# Mutating a minibinder against N6-adenosine-methyltransferase

Target, N6-adenosine-methyltransferase: MNFIKSDYKDFIMSMNHYDVVIIDPPWNFNDKHPSTKNQLSYNLWDDNIECLKFVFENIKCDYLFLWTCNSLLMDVFKSSTNFDYKTCVTWRKLTTKGNDFYGLGSTFRNSTEQLLVFQKPNTKCLKLSLRTIINEECGKRTCKPKNFEYNLFEKLIGKNMKICYIFSGIYLEKFKNLEIDCVDCVDF

Starting binder: MTVEEEAQEMFDMYVEDNGLDGGFDAFMDHMEYAAEHDENGIFSPEEKEEFLELQRELYEENQ

Co-folded model of the target and the binder:
């Protein structure tokens, strides 16, 4: 694993081409509370749509895998220029006891998150034989499902793909032997 | 719904499904994940902090 610390816009503007980029954006869910938007302690995107458009317009890859959630789907699709949407992998989030996770209450309590699959036009079909459902525990902290991600990366590496993970977070011992580039943007 | 009502409801649902025998860290990991992924923007950042403090208090009261 190659571990890079960078501002994400600087990294994207200078990056080499990758076959696959995976991105886990620091979404801003506080846009309904404008008086608190300036609390930089959370290190979140200021405007989800503007930041998404920057990514879709400038990212240098054949496939873009985007972690998102149900409430953001419309914003993502509005921003998805230059890419074709292909499919969605649904993560069924589990508790440590194997029961469904529950989020904060609205009409429904969210128990899933989504990995959206985007492809540049005229890209050769990538065949992974992975299913569109993930049953995995929410880990310690707010991490994405690391067992699924490890398996995905291992299969991509087995197909000689160059892989970058943007907003990967801290260094993960689990990924140390994988030939992937991980970009930690937390401090920026 | 108030922050207090939501904290109590989530605490009760968590206890019913999972119990508290998994420990404080597992409990707080769940509540912190829920607050961070408030995708409908139900609470402000200040209210999320209050929610988490209420969860710590509820856990301690039910030991």
């Amino acid at each position: 694993m190659n571990f890079i610390k960078s501002d994400y816009k600087d990294f994207i503007m200078s990056m080499n081409h990758y076959d696959v980029v995976i991105i886990d954006p620091p979404w801003n869910f506080n846009d309904k509370h404008p008086s608190t938007k300036n609390q930089l302690s959370y290190n979140l995107w200021d405007d989800n749509i503007e930041c998404l458009k920057f990514v879709f317009e400038n990212i240098k890859c054949d496939y873009l895998f985007l972690w998102t959630c149900n409430s953001l789907l419309m914003d993502v699709f509005k921003s998805s220029t230059n890419f074709d949407y292909k499919t969605c992998v649904t993560w069924r989030k589990l508790t440590t006891k194997g029961n469904d996770f529950y989020g904060l209450g609205s009409t429904f309590r969210n128990s899933t998150e989504q990995l959206l699959v985007f492809q540049k036009p005229n890209t050769k079909c990538l065949k992974l034989s992975l299913r569109t459902i993930i049953n995995e525990e929410c880990g310690k902290r707010t991490c994405k499902p690391k067992n699924f991600e490890y398996n995905l990366f291992e299969k991509l590496i087995g197909k000689n793909m160059k892989i970058c993970y943007i907003f990967s977070g801290i260094y993960l011992e689990k990924f140390k032997n994988l030939e992937i580039d991980c970009v930690d943007c937390v401090d920026f | 719904m108030t922050v207090e009502e939501e904290a109590q409801e989530m605490f009760d649902m968590y206890v019913e499904d999972n119990g508290l025998d998994g420990g404080f860290d597992a409990f707080m990991d769940h509540m912190e994940y829920a607050a961070e992924h408030d995708e409908n923007g139900i609470f402000s950042p200040e209210e999320k902090e209050e929610f988490l403090e209420l969860q710590r208090e509820l856990y301690e009261e039910n030991q």

All structures here, and all verdicts on whether a mutation strengthens, weakens or preserves binding, are computed rather than measured.

## Trial 1: Y33H + P45I

Y33H + P45I is predicted to be harmless, but brings no gain and is set aside. In binder helix 2, Y33 lies against target W91, K93 and F101 and hydrogen-bonds to E113. The smaller histidine gives up W91 and E113 but bonds to K93, perhaps in compensation. In helix 3, isoleucine keeps the proline's contact with target N30 and loses T36.

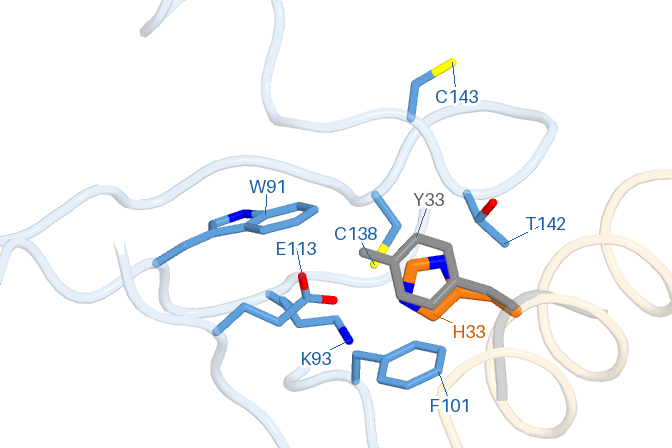
Y33H near target W91, K93, F101 and E113, with the old side chain gray, the new one orange and target residues blue. Here and below, any dashes link polar atoms that lie close in one sampled model; only those that persist from model to model count as bonds in the text.

## Trial 2: E6M + E9V + E36R + D38F

With E6M + E9V + E36R + D38F, computed binding drops steeply, and the starting design stays. The variant cannot be placed reliably, so its contacts are unknown. It removes the helix 1 glutamates that form salt bridges with target R109, a plausible cost, but also replaces acids beside target T142 and L104.

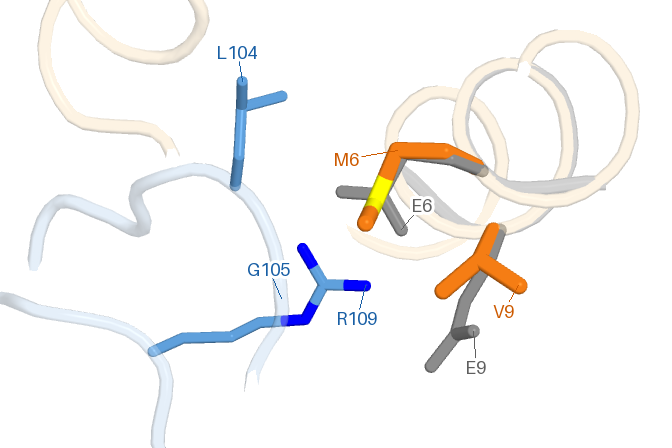
E6M + E9V laid onto the earlier design's pose, near target L104, G105 and R109.

## Trial 3: N18D + N40D

N18D + N40D ranks better and becomes the working design. Binder N18, in helix 1, hydrogen-bonds to target T95; aspartate keeps that bond and adds others to N99, Y102 and K97. In the loop after helix 2, D40 retains its backbone bond to target K32 and gains a bond to S106. Carboxylates are strong hydrogen-bond acceptors, which may suit both sites.

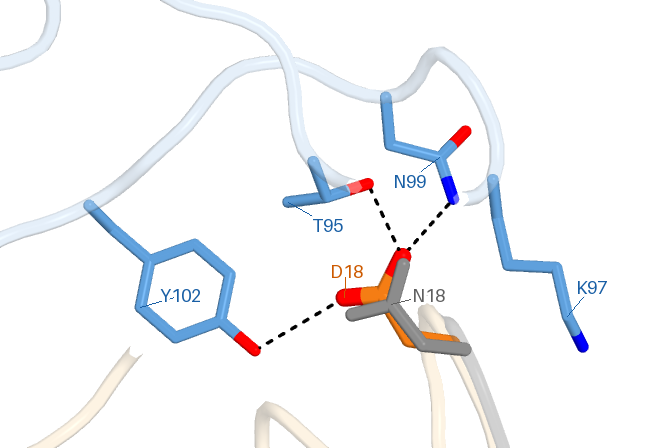
N18D among target T95, K97, N99 and Y102.

## Trial 4: E6H + Y33D

E6H + Y33D leaves predicted affinity about level and is not kept. Histidine only grazes target R109, losing the glutamate's salt bridge. Binder D33 forms a salt bridge with target K93, but leaves W91 and sits near the like-charged E113. Gains and losses may cancel.

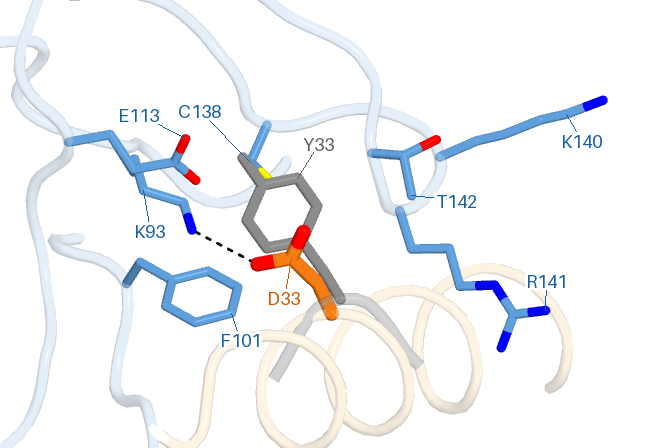
Y33D near target K93, F101, E113 and R141.

## Trial 5: M10Q + Y14W

Computed binding holds steady with M10Q + Y14W, and the working design is unchanged. Binder M10, in helix 1, covers target Y102, G103 and L104. Glutamine, similarly long and flexible, stays there and hydrogen-bonds to that stretch of backbone. Binder W14 trades contact with target Y102 for T95.

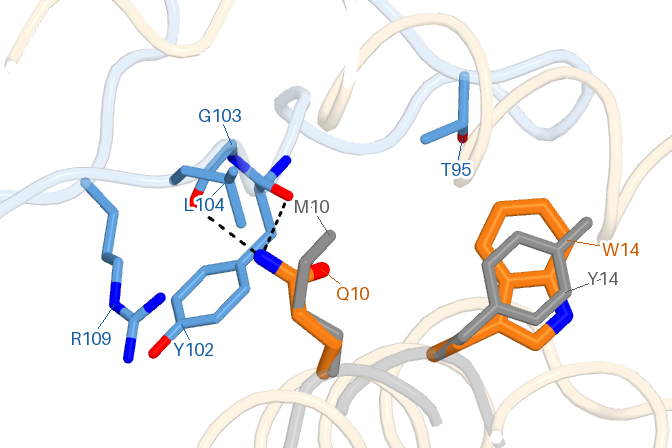
M10Q + Y14W near target T95, Y102, G103 and L104.

## Trial 6: G22V + E36A

Predicted affinity increases with G22V + E36A, and both mutations are carried forward. In the loop after helix 1, valine rests against target K97, where glycine makes no lasting contact; it may suit the lysine's hydrocarbon stem. In helix 2, alanine loses the glutamate's hydrogen bond to target Y42 and only brushes R141. Either mutation could be responsible, though the contacts do not explain a benefit from alanine.

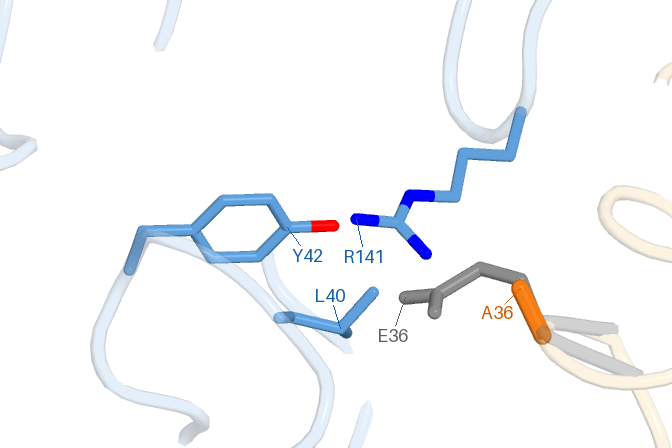
E36A near target L40, Y42 and R141.

## Trial 7: E39Y + P45I

E39Y + P45I ranks worse and is dropped. Binder loop residue E39 sits against target F29 and C69, hydrogen-bonding to N110 and the backbone of N70 and S71. Tyrosine loses these side-chain bonds and bonds to E113 instead, while binder I45 loses target S35 and Q39. Since P45I was tolerated in trial 1, suspicion leans toward the tyrosine.

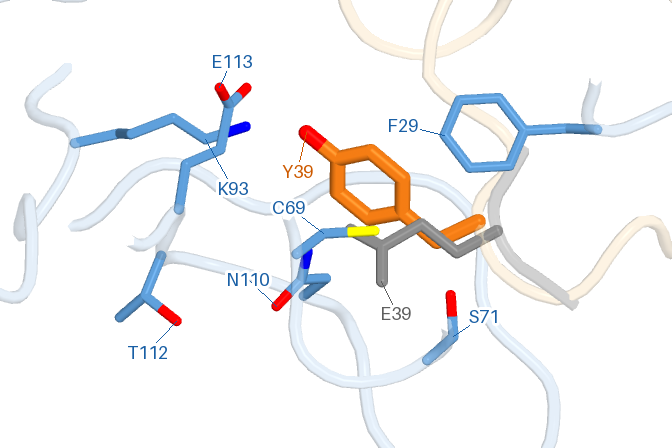
E39Y among target F29, C69, S71, N110 and E113.

## Trial 8: D21W + Y33W

D21W + Y33W is predicted to be very harmful and is discarded. Binder W21, in the loop after helix 1, still touches target K97 but cannot form the aspartate's salt bridge. Binder W33 reaches the backbone of target G139 and K140 but loses the hydrogen bond to E113. Histidine and aspartate were tolerated at 33, so excess bulk there or the lost charge at 21 may be the cause.

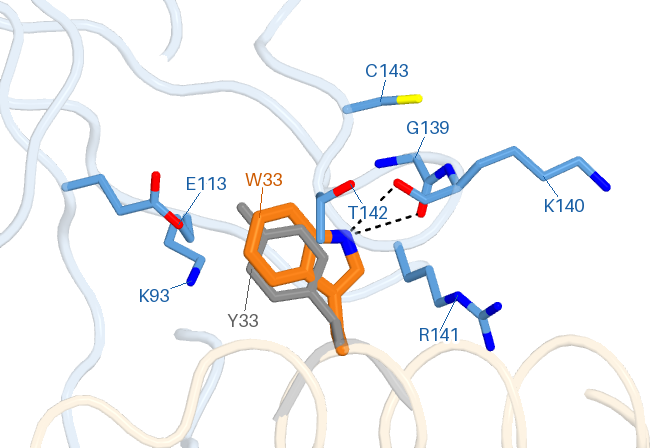
Y33W near target K93, E113, G139 and K140.

## Trial 9: D29A + D38N

Computed binding goes down with D29A + D38N, so neither is kept. In helix 2, alanine loses the aspartate's faint contact with target K140. Binder loop residue N38 lies against target L104 just as D38 does. Both mutations remove negative charge, but these small contact changes do not explain the result.

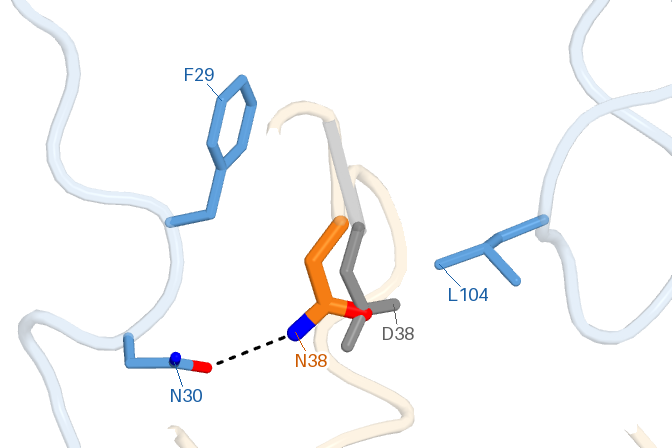
D38N near target F29, N30 and L104.

## Trial 10: D17E + F43Y

D17E + F43Y ranks about the same as the working design, which stays. Binder position 17 bonds to target N99 through its own backbone, so the longer glutamate preserves that link while also reaching Y102. Binder loop residue Y43 meets target L104 more fully than phenylalanine does, without an evident benefit.

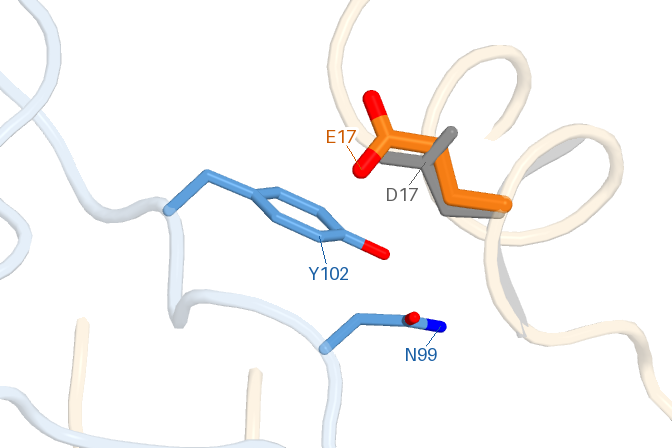
D17E beside target N99 and Y102.

## Trial 11: D38G + E46R

Predicted affinity decreases with D38G + E46R, and the pair is rejected. Glycine has no side chain to lay against target L104 and may loosen the binder's loop. In helix 3, arginine loses the glutamate's hydrogen bond to target S35 and finds no stable partner.

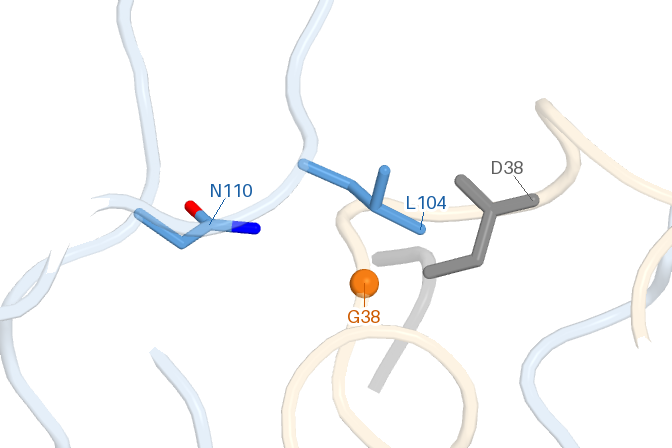
D38G near target L104 and N110.

## Trial 12: D18E + S44T

D18E + S44T is predicted to be harmful and is left behind. Binder E18 keeps the aspartate's hydrogen bonds to target T95 and N99, and T44, like serine, touches target H33. Elsewhere, binder E39 loses its bonds to target N70 and N110, so the slightly larger side chains may shift the fit.

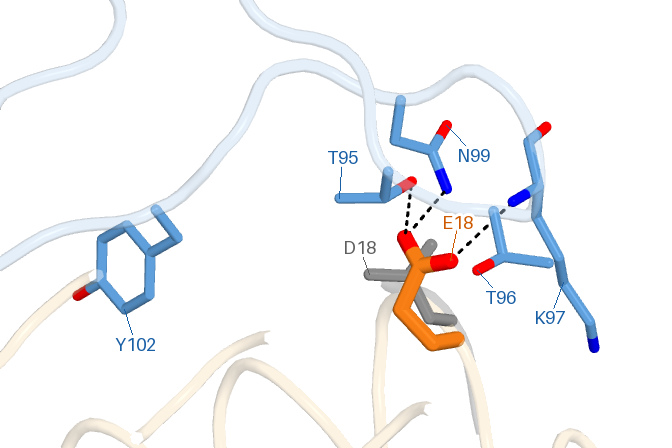
D18E among target T95, K97, N99 and Y102.

## Trial 13: G41R + P45I

G41R + P45I ranks below the working design and is not adopted. Binder G41 makes a backbone hydrogen bond to target H33; arginine loses it and touches G105 instead. Binder I45 only skims target Q39. Glycine permits backbone angles that other residues resist, which this loop may need.

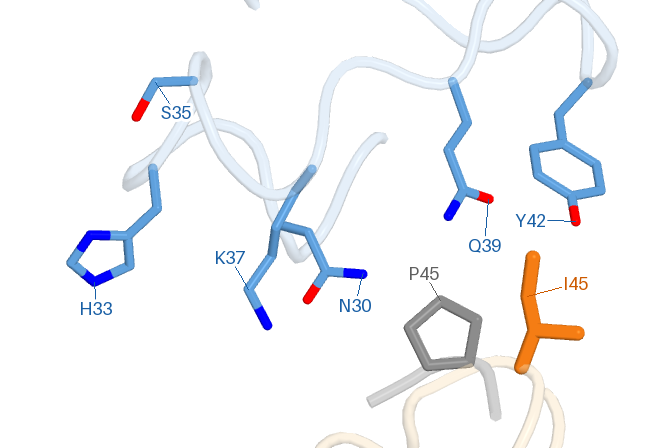
P45I near target N30, H33, S35 and Q39.

## Trial 14: E9D + M10W

E9D + M10W sends computed binding sharply down and is discarded. Binder D9 keeps the salt bridge with target R109, and W10 bonds to the backbone of Y102 and G103, as the tolerated glutamine did. However, binder E6 loses target L104. The rigid indole may crowd helix 1, though the shorter acid could also contribute.

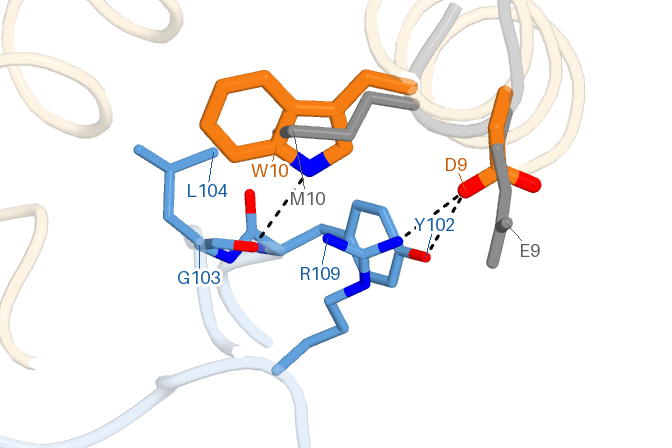
E9D + M10W near target Y102, G103, L104 and R109.

## Trial 15: A34W + E49S

A34W + E49S ranks far worse, leaving the working design in place. Binder A34, in helix 2, faces target G103. Tryptophan extends to L104, but binder H30 loses its bond to the backbone of target Y102, suggesting crowding. In helix 3, serine also gives up the glutamate's salt bridge with target K37.

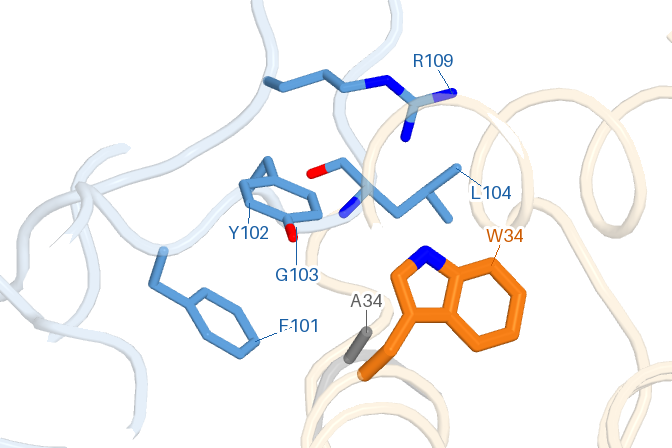
A34W near target F101, Y102, G103 and L104.

## Trial 16: E32L + E39D

With E32L + E39D, predicted affinity decreases, and neither is retained. In helix 2, leucine loses a marginal contact with target R141. Binder D39 still bonds to target N110, but its side chain no longer bonds to the backbone of N70 and S71. Tyrosine lost those bonds too, suggesting that glutamate's reach and charge matter together.

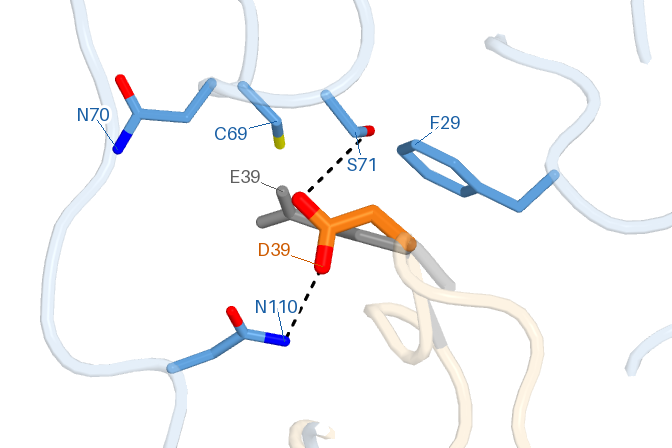
E39D among target F29, C69, N70, S71 and N110.

## Trial 17: E16K + D17E + D29N + F43L

E16K + D17E + D29N + F43L is predicted to be helpful and becomes the working design. Binder position 16 has no lasting target contact before or after, and E17 preserves the backbone bond to target N99. Binder N29 settles against target K140, which aspartate only grazes. Binder L43 lies against target L104 and makes a backbone bond to H33, perhaps because leucine fits the loop more easily than a ring. No mutation can be credited alone.

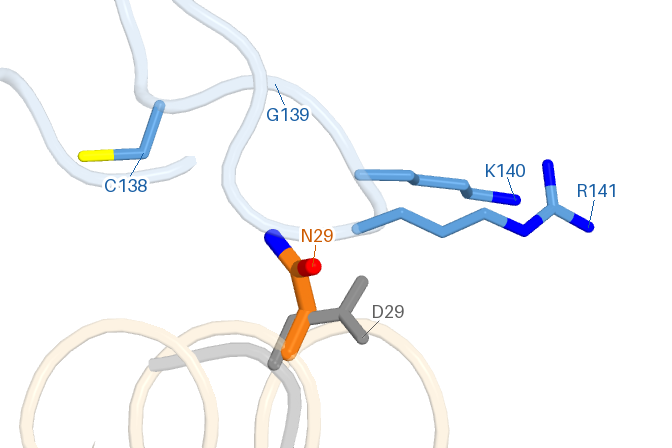
D29N near target C138, G139, K140 and R141.

## Trial 18: E17N + D18W + A34K + S44H

Computed binding falls heavily with E17N + D18W + A34K + S44H, and the variant is rejected. No dependable bound arrangement emerges, so explanations are tentative. Tryptophan removes the carboxylate that bonds to target T95 and N99, lysine puts a long, charged chain beside target F101, and histidine adds bulk near target H33.

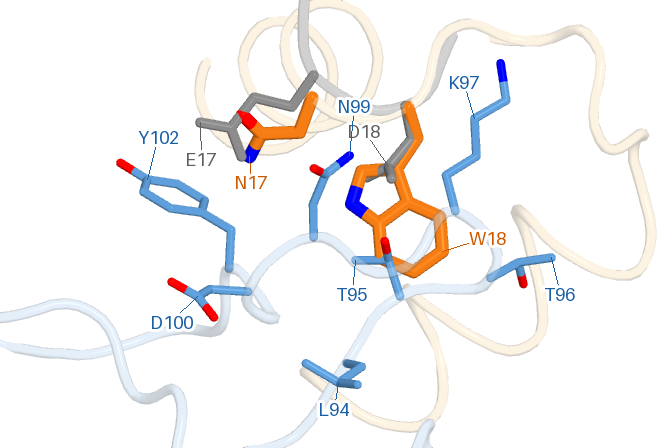
E17N + D18W laid onto the earlier design's pose, near target T95, K97, N99 and Y102.

## The final design

The best design overall comes from trial 17. It carries E16K + D17E + N18D + G22V + D29N + E36A + N40D + F43L and ranks far better than the start, with a confidently predicted interface.

Final binder: MTVEEEAQEMFDMYVKEDGLDVGFDAFMNHMEYAAAHDEDGILSPEEKEEFLELQRELYEENQ

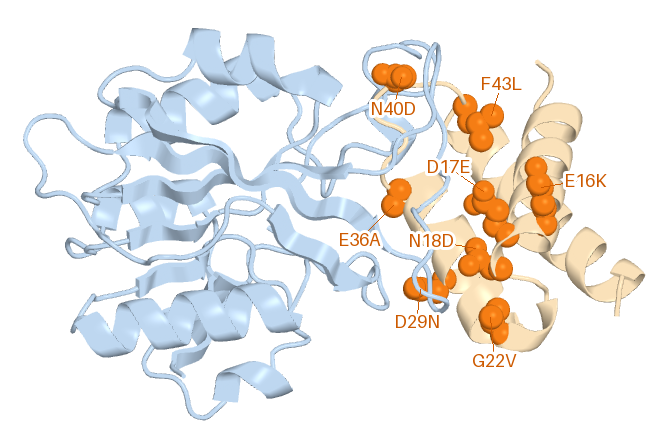
The whole final complex, with the target pale blue, the binder pale orange and side chains that differ from the start as orange spheres.

## What the target wants

The predictions favor acidic binder residues at polar sites: D18 at target T95 and N99, D21 at K97, D40 at S106, and especially E39 at the backbone of N70 and S71. Binder E6 and E9 pair with target R109, although E6 appears replaceable.

Along target F101 to L104, they favor a flexible side chain at binder position 10, alanine at 34, aspartate at 38 and leucine at 43. Binder G41 and L43 hold target H33 through backbone bonds, and V22 covers target K97. Binder position 33, facing target K93 and F101, accepts tyrosine, histidine or aspartate.

The predictions disfavor stripping several acids at once, replacing E39 or G41, and introducing tryptophan at binder positions 10, 18, 21, 33 or 34. Because every mutation was tried alongside others, these preferences remain inferences.